Substitutions in a Nanobody Designed Against SecB

The target was the preprotein translocase subunit SecB from Eubacteriales.

Target sequence: MNINEIVKFPNQLIHVETTHVKSEKSGKLKHNEFNIEAHVEGEILDKNNGKSIITIKVSNDEYYIEITKAGEFKFEQQIEDEKEAKLFLEVQGVRILWSYVREDIYSISAKMLPHPIMIPTIDVLQTIKKAQ

Starting nanobody, numbered sequentially along the chain: QVQLVESGGGLVQAGGSLRLSCTASGRTISNYIVAWFRQAPGKERDRVSAISYDGSRTWYHDSVKGRFTISRDNAKNTVYLQMNSLKPEDTAVYYCAAGIINSPSNENFYPYWGQGTQVTVSS

Here is the predicted structure of the unmutated complex.
């Protein structure tokens, strides 16, 4: 199969950066259970560019790891409805950037905890459908 | 499963105050982001405010900043929305919702919802 035969999404992630990394541990690290909390938002940069920002925090009484990723998306067509574009960016923050943060959390937790943390992969479409 | 029940709605004159409560049963809400949404007649449902699981962060729609305050008491399994300086434009059904993903624009990321409570602000 030739790599040029793939079908690309019309709105492409063209830049990713980590804007926040914070982690800390205390206590004896007796618990394996953790809480996940995520915050997403979208920003319109100009008529063909937007930014998706996701922060994920995993924590319990003994530690936390908090990561923020920002992804810049190039829109194939000019943005005409800012509300729809922000909705797209918020969904893409979860759909695409979750995996970037998932790797960061695994890597950081492997250095600071007895066992690395693997947050689950997310099915965004089923998550949205289930809420309805 | 988390079941959410709103209370504290009612009729109030412009300039007045109300405090809404969202109490969970079944499971604790101490592990969830909780958000308040509102829907006025003929309008889409909009996110009004949200609070992180431990209360350390809060978010507000620009139209309510400085007037509304969200808070939580995890020991009582309850989240509050203190609404001050109410305006007729605040008239809506108010819903609480809970989840692990805070999305300002996409309510579909919140799996758990209350039945809503009516707030009516008379001029």
């Amino acid at each position: 199969m030739n790599i040029n035969e793939i079908v690309k999404f019309p709105n492409q992630l063209i830049h990713v950066e980590t804007t926040h990394v914070k982690s800390e541990k205390s206590g004896k690290l007796k618990h394996n259970e953790f809480n996940i909390e995520a915050h997403v938002e979208g920003e319109i940069l100009d008529k063909n560019n937007g930014k998706s920002i996701i922060t994920i925090k995993v924590s319990n009484d003994e530690y936390y790891i908090e990561i923020t990723k920002a992804g810049e998306f190039k829109f194939e067509q000019q943005i005409e409805d800012e509300k729809e574009a922000k909705l797209f960016l918020e969904v893409q923050g979860v759909r695409i950037l979750w995996s970037y943060v998932r790797e960061d959390i695994y890597s950081i937790s492997a250095k600071m905890l007895p066992h690395p943390i693997m947050i689950p992969t997310i099915d965004v479409l089923q998550t949205i459908k289930k809420a309805q | 499963q988390v079941q959410l029940v709103e209370s504290g709605g009612g009729l109030v004159q412009a300039g007045g105050s109300l405090r809404l409560s969202c109490t969970a049963s079944g499971r604790t809400i101490s592990n969830y982001i909780v958000a308040w949404f509102r829907q006025a007649p003929g309008k889409e449902r909009d996110r009004v405010s949200a609070i992180s699981y431990d209360g350390s962060r809060t978010w507000y729609h620009d139209s309510v900043k400085g007037r509304f305050t969200i808070s939580r008491d995890n020991a009582k399994n309850t989240v509050y929305l203190q609404m001050n300086s109410l305006k007729p434009e605040d008239t809506a059904v108010y819903y609480c919702a809970a989840g692990i993903i805070n999305s300002p624009s996409n309510e579909n990321f919140y799996p758990y919802w209350g039945q809503g409570t009516q707030v009516t602000v008379s001029s």

All structures and binding effects here are computed estimates that only experiments could confirm.

1. The substitution N102L was predicted to weaken binding greatly relative to the starting design, and no reliable complex was obtained. In the nanobody's CDR3, N102 had formed backbone hydrogen bonds with A38 and V40 of a target strand, while packing against and hydrogen bonding to the target's H39. Leucine is similar in size but has no polar group, which suggested that the side-chain amide helped to secure this pairing.

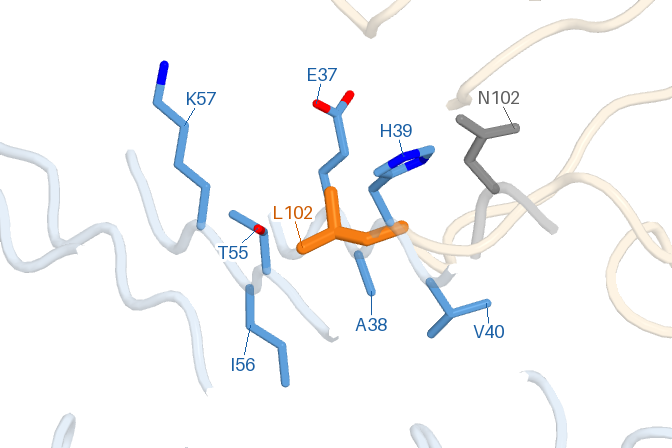
N102L overlaid on the earlier pose near target A38, H39 and V40, with the old side chain gray, the new one orange and target residues blue. These views use one predicted model apiece and draw its polar contacts as dashes; a bond that most other predictions lack is treated as absent in the text.

2. With N106D, predicted affinity decreased sharply, and the binding mode became uncertain. N106 of CDR3 had rested against L87 on a target helix. Aspartate preserves the shape but adds a negative charge, which was probably unwelcome beside that leucine and the target's acidic E90.

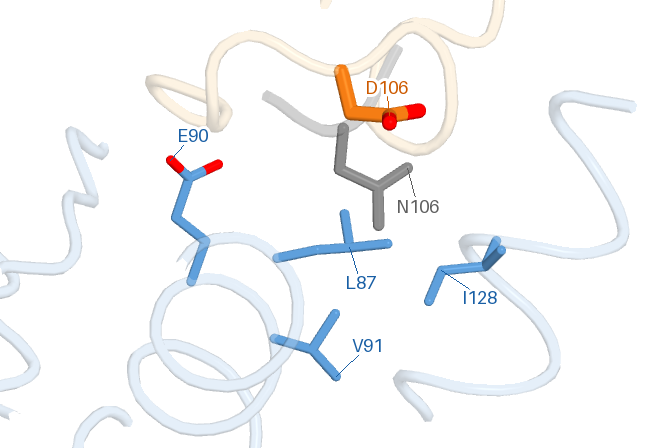
N106D overlaid on the earlier pose near target L87, E90 and V91.

3. The CDR3 candidate I100L/I101L/Y110N was computed to be highly unfavorable and could not be placed reliably. I100 had made a backbone hydrogen bond with target A38, I101 had packed against target V94, and Y110 had only grazed target A131. Leucine keeps isoleucine's hydrophobicity but moves its branch point, possibly disturbing the fit, although the effects of the three substitutions could not be separated.

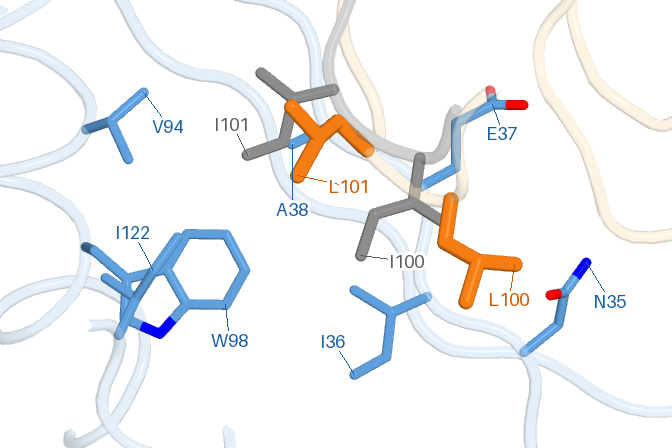
I100L and I101L overlaid on the earlier pose near target I36, A38, V94 and W98.

4. S103M was predicted to bind far more weakly, with no well-defined complex. The CDR3 serine had hydrogen bonded to the target's E90. Methionine lacks a hydroxyl to offer that carboxylate, and its longer chain may not have fitted between the target's strand and helix.

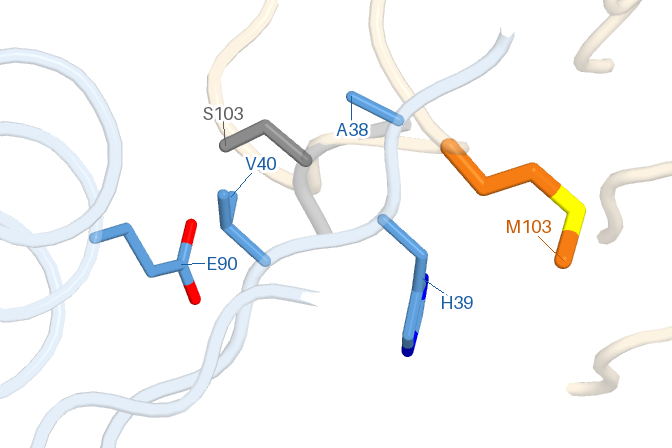
S103M overlaid on the earlier pose near target V40 and E90.

5. Predicted affinity decreased steeply for S103Q/N106Q/Y110V, whose position on the target was unresolved. The substitutions lengthened the CDR3 residues that had contacted target E90 and L87, and shortened the one at the edge of target A131. Glutamine can still donate hydrogen bonds, so excess length was a plausible problem, but no single substitution could be blamed.

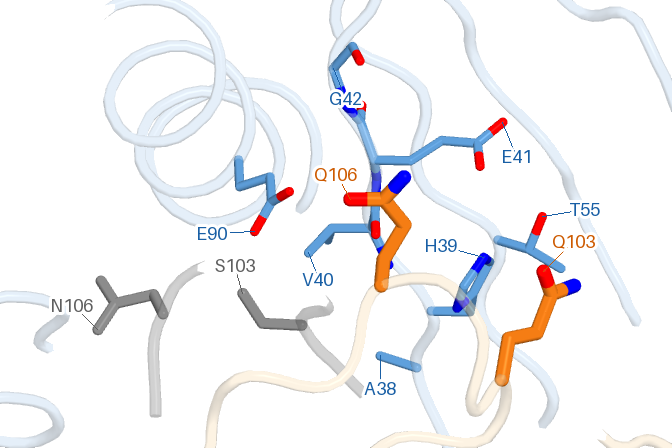
S103Q and N106Q overlaid on the earlier pose near target H39, V40 and E90.

6. S103Y was computed to be strongly unfavorable, again without a dependable structure. Tyrosine has a hydroxyl, but carries it at the far end of a rigid ring, where it was unlikely to reproduce the serine's bond to target E90. Together with the methionine result, this suggested that the site had room only for a small side chain.

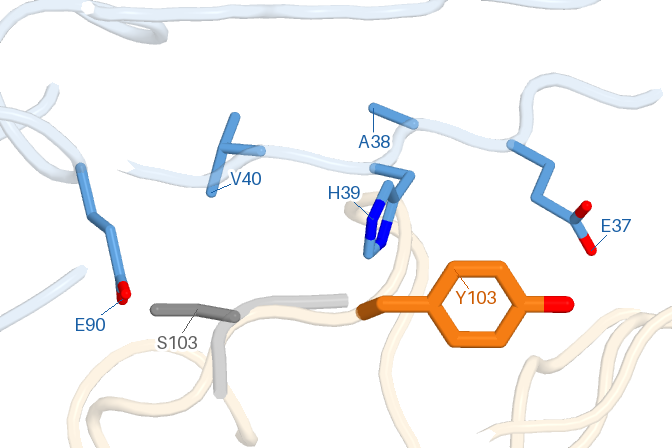
S103Y overlaid on the earlier pose near target H39, V40 and E90.

7. On its own, I100L was predicted to weaken binding severely and left the complex poorly defined. It was therefore sufficient to reproduce the outcome of candidate 3. The original hydrogen bond to target A38 used the backbone, which leucine retains, so the contacts did not explain the loss.

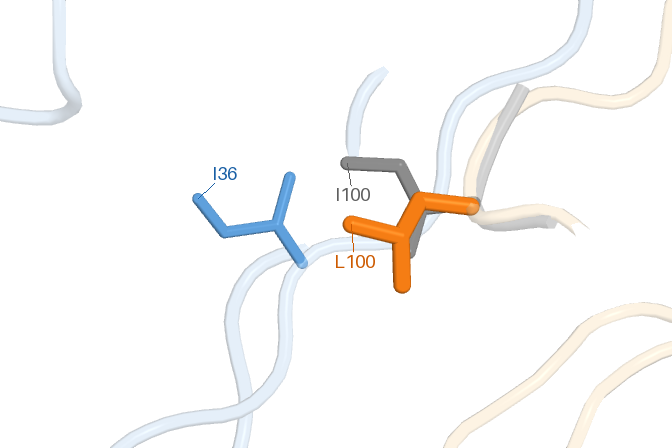
I100L overlaid on the earlier pose beside target I36.

8. For Y53N/I100Y/S103Y, predicted affinity decreased greatly and no trustworthy binding mode emerged. Y53 in CDR2 had packed against target N35 and E37, with hydrogen bonds to E37 and S59, and asparagine offered much less surface. Bulky rings also replaced the CDR3 residues bonded to target A38 and E90. Because S103Y alone had been so damaging in the model, little could be concluded about the other substitutions.

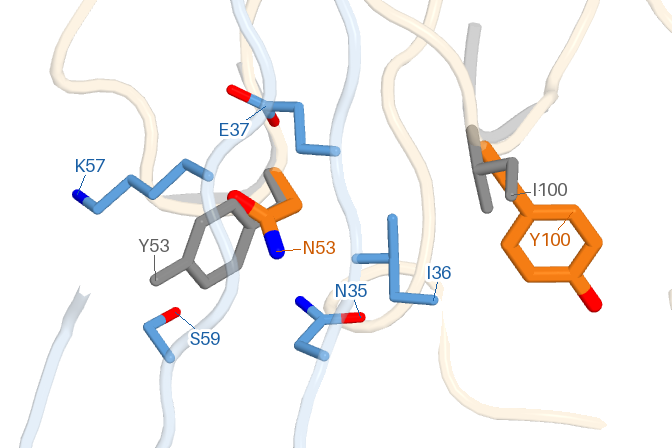
Y53N and I100Y overlaid on the earlier pose near target N35, I36, E37 and S59.

9. N102K was predicted to bind much more weakly and gave no credible complex. Lysine is polar, but its long, charged chain is a poor substitute for the compact amide that had met target H39. Like leucine, it may have failed to support the backbone pairing with target A38 and V40. The starting design remained the running best.

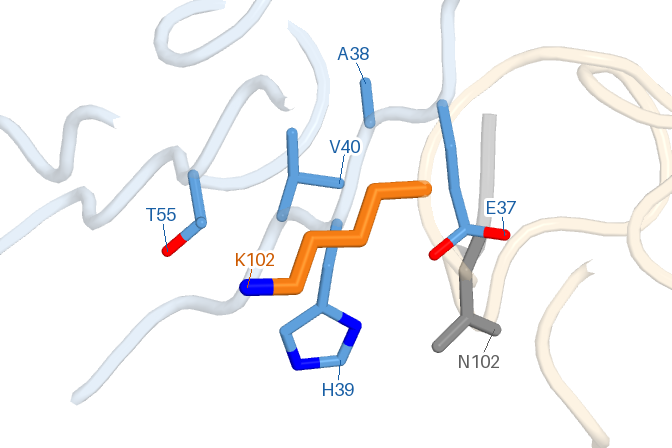
N102K overlaid on the earlier pose near target A38, H39 and V40.

10. Y53V/N106S/N108W was predicted to strengthen binding and became the running best, with all three substitutions carried forward. In CDR3, N108 had packed against target I128 and Q132, whereas W108 lay against L87 and I128, a hydrophobic surface suited to an indole ring. The smaller S106 only brushed target L87 and E90, perhaps making room for the tryptophan. V53 kept the backbone hydrogen bond and packing with target E37 but gave up the tyrosine's contacts with N35 and S59. Elsewhere, the nanobody's N31 gained a hydrogen bond to target N35, its I101 reached target W98, and its F109 lost contact with target I128. Better hydrophobic packing was a reasonable explanation, but the credit belonged to the combination.

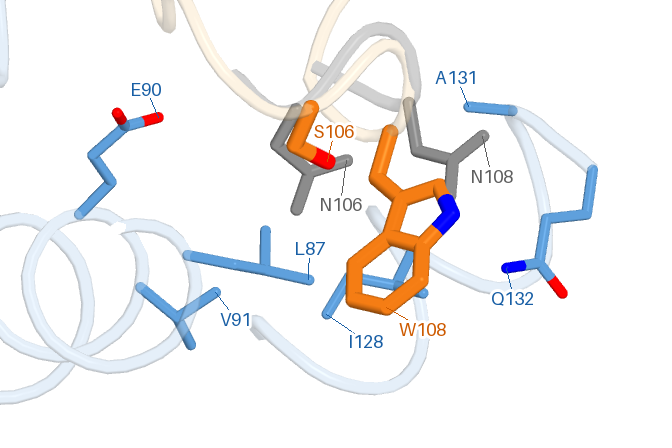
N106S and N108W near target L87, E90, I128 and Q132.

11. P104R was computed to be unfavorable relative to the new running best. The CDR3 proline had packed against target E90, and arginine instead formed a salt bridge with target E41. Meanwhile, the nanobody's I101 gained contact with target A38, but its N31 lost the hydrogen bond to target N35, its S105 left target L87, and its D54 approached the like-charged target E37. The salt bridge apparently did not repay these changes, which may have followed from removing proline's restraint on the loop.

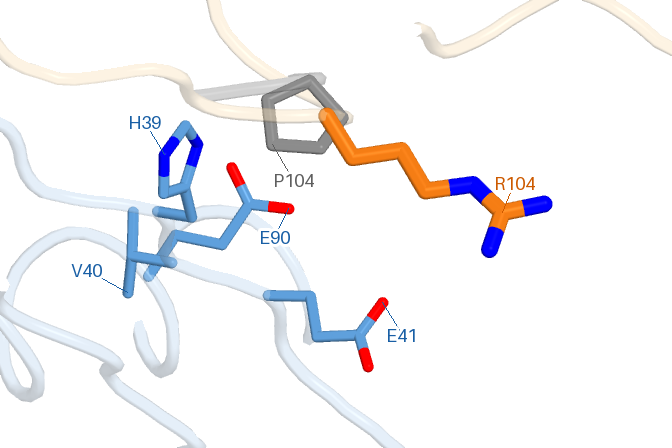
P104R near target E41 and E90.

12. Predicted affinity decreased drastically with I101G, and the nanobody had no reliable placement. I101 had packed against V94 and W98 on a target helix. Glycine removes the entire hydrophobic side chain and makes the backbone more flexible, so it probably both emptied this site and loosened CDR3.

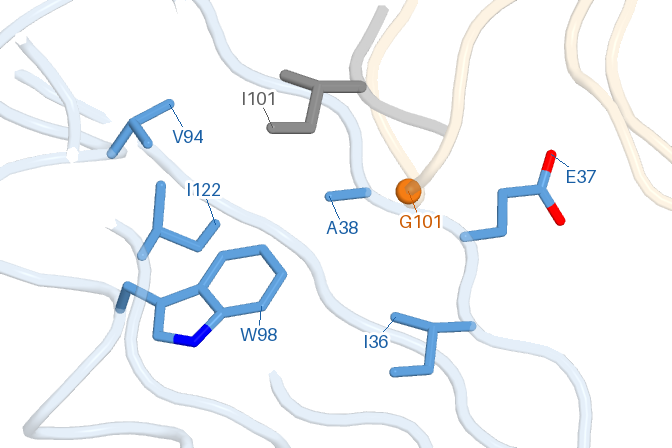
I101G overlaid on the earlier pose near target V94 and W98.

13. I100S was predicted to weaken binding greatly, leaving the complex uncertain. In the running best, I100 packed against target I36 as well as pairing with the A38 backbone. A small polar serine would cover I36 poorly. Since leucine had also been unfavorable in the model, shape probably mattered in addition to hydrophobicity.

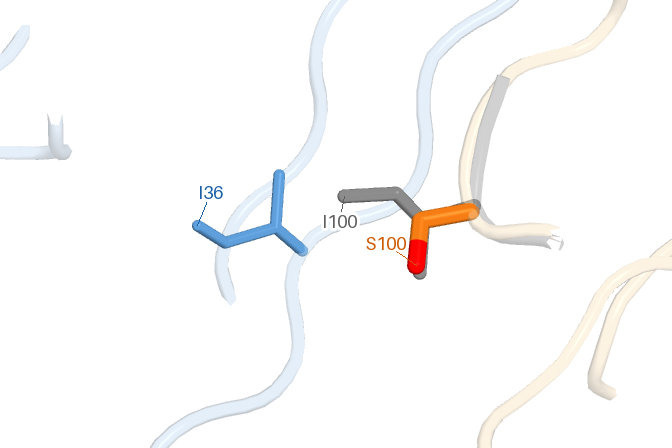
I100S overlaid on the earlier pose beside target I36.

14. The F109W candidate was predicted to bind more tightly and replaced the running best. This CDR3 phenylalanine had contacted target V91, V94 and T127. Tryptophan kept V94 and T127 and exchanged V91 for V124, its broader ring probably fitting this largely nonpolar helical surface better. The nanobody's S103 also gained packing against target V40 and E90, and its P104 against target E41, although its S105 lost contact with target L87. As the only substitution, F109W could be credited with the computed gain.

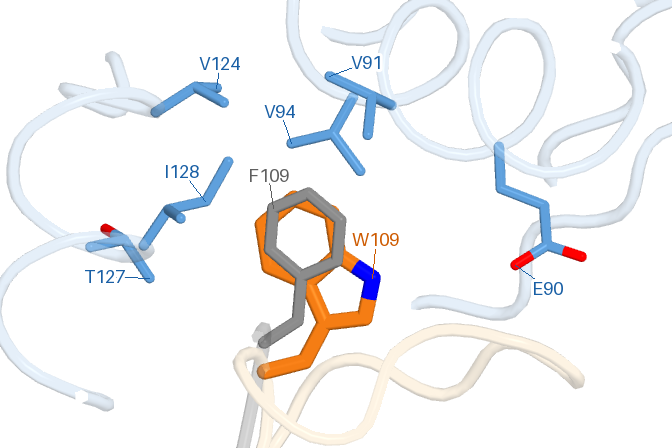
F109W near target V91, V94, V124 and T127.

15. I33N was computed to be very unfavorable, although a complex was still modelled. I33 in CDR1 had packed against target E37 and H39, whereas asparagine made only glancing contact with E37 and A38. The nanobody's W109 gained contact with target I128, but S103 and P104 lost their packing on target E90, and S103 also on V40. Even beside polar target residues, a nonpolar side chain seemed useful, perhaps because it covered the strand and helped to position CDR3.

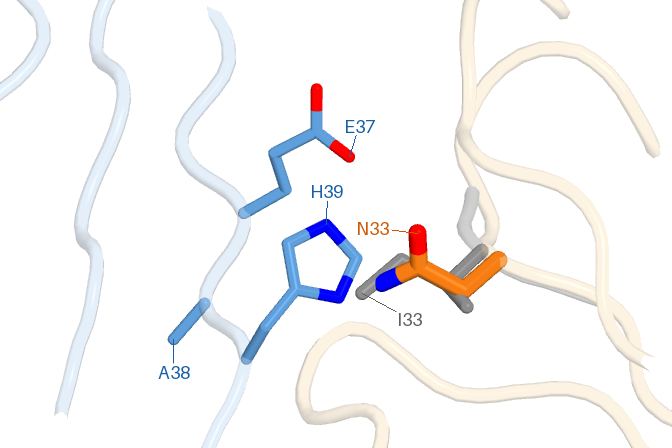
I33N near target E37, A38 and H39.

16. P104R/S106R/W109Y was predicted to bind far more weakly than the running best and yielded no dependable structure. P104 had packed against target E41 and E90, S106 had hydrogen bonded to E90, and W109 had covered target V94, V124 and T127. Arginines might seem suited to the glutamates, but their bulk could have disrupted the loop, while tyrosine offered a smaller, more polar ring. The individual contributions remained unknown.

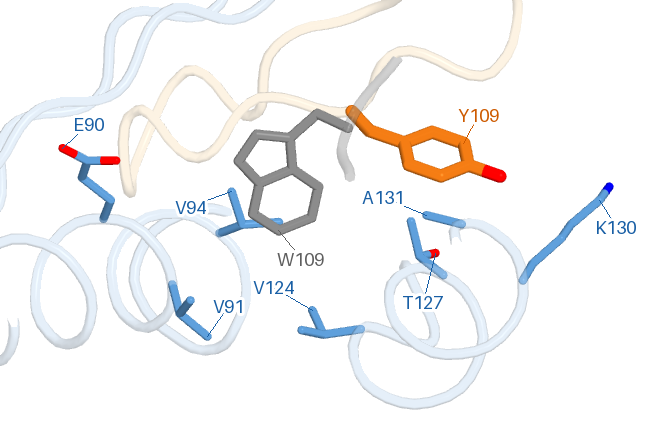
W109Y overlaid on the earlier pose near target V94, V124 and T127.

17. With I100P, predicted affinity decreased sharply and the binding mode was unresolved. Proline lacks a backbone NH and restricts the chain's geometry, so it probably interfered with the pairing that I100 had made with target A38.

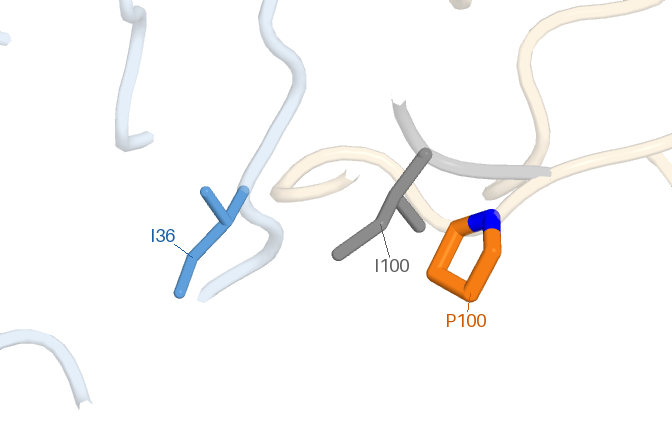
I100P overlaid on the earlier pose beside target I36.

18. I100M/N102Q/P104R was predicted to weaken binding, though less severely than the other candidates altered at positions 100 or 102. M100 kept the backbone bond to target A38 and packed against I36. Q102 preserved the pairing with target A38 and V40 and the packing on H39, but lost the hydrogen bond to H39. R104 again traded proline's packing for a salt bridge with target E41, and the nanobody's D54 again approached target E37. New contacts from V53 and I101 to target N35 and A38, respectively, came with the loss of those from N31 and I33 to target N35 and H39. The resemblance to candidate 11 suggested that P104R explained part of the decline, and that methionine and glutamine could at least preserve the binding mode.

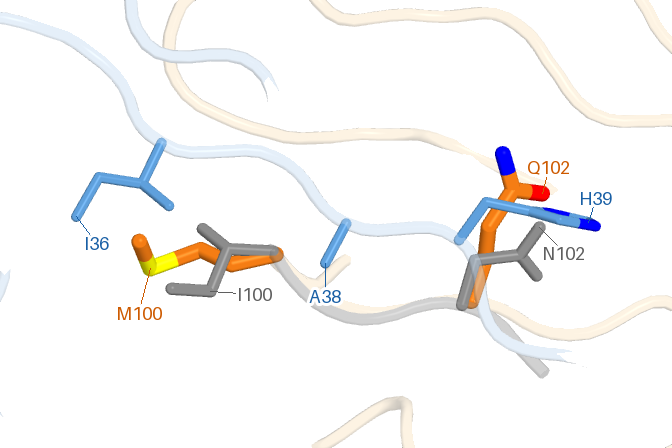
I100M and N102Q near target I36, A38 and H39.

The best design overall was candidate 14, carrying Y53V/N106S/N108W/F109W. It was predicted to bind much more tightly than the starting nanobody, and its interface was modelled with confidence.

Final sequence: QVQLVESGGGLVQAGGSLRLSCTASGRTISNYIVAWFRQAPGKERDRVSAISVDGSRTWYHDSVKGRFTISRDNAKNTVYLQMNSLKPEDTAVYYCAAGIINSPSSEWWYPYWGQGTQVTVSS

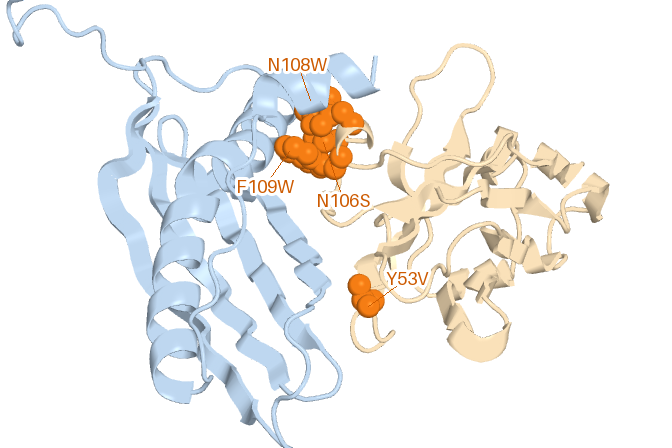
The final complex, with the target pale blue, the nanobody pale orange and the side chains that differ from the start shown as orange spheres.

Against SecB, the predictions favored a CDR3 that paired with the target strand at A38 and V40 while covering the neighboring helices. The pairing was best supported by the nanobody's I100 and N102, the latter also hydrogen bonding to target H39. Small hydroxyl side chains at nanobody positions 103, 105 and 106 suited target E90, with proline preferred to arginine at 104. Hydrophobic bulk belonged on the helices: the nanobody's I101 against target V94 and W98, its W108 against L87, V91 and I128, and its W109 against V94, V124 and T127.

Outside CDR3, the favored design kept nonpolar I33, V53 and W59 against target E37 and H39, and an N31 hydrogen bond to target N35. Salt bridges joined its framework E44 to target K83 and its CDR2 D54 to target K57. The predictions argued against replacing the nanobody's I100, even with leucine, removing the side chain at 101, placing leucine or lysine at 102, enlarging 103, adding negative charge at 106, or introducing asparagine at 33.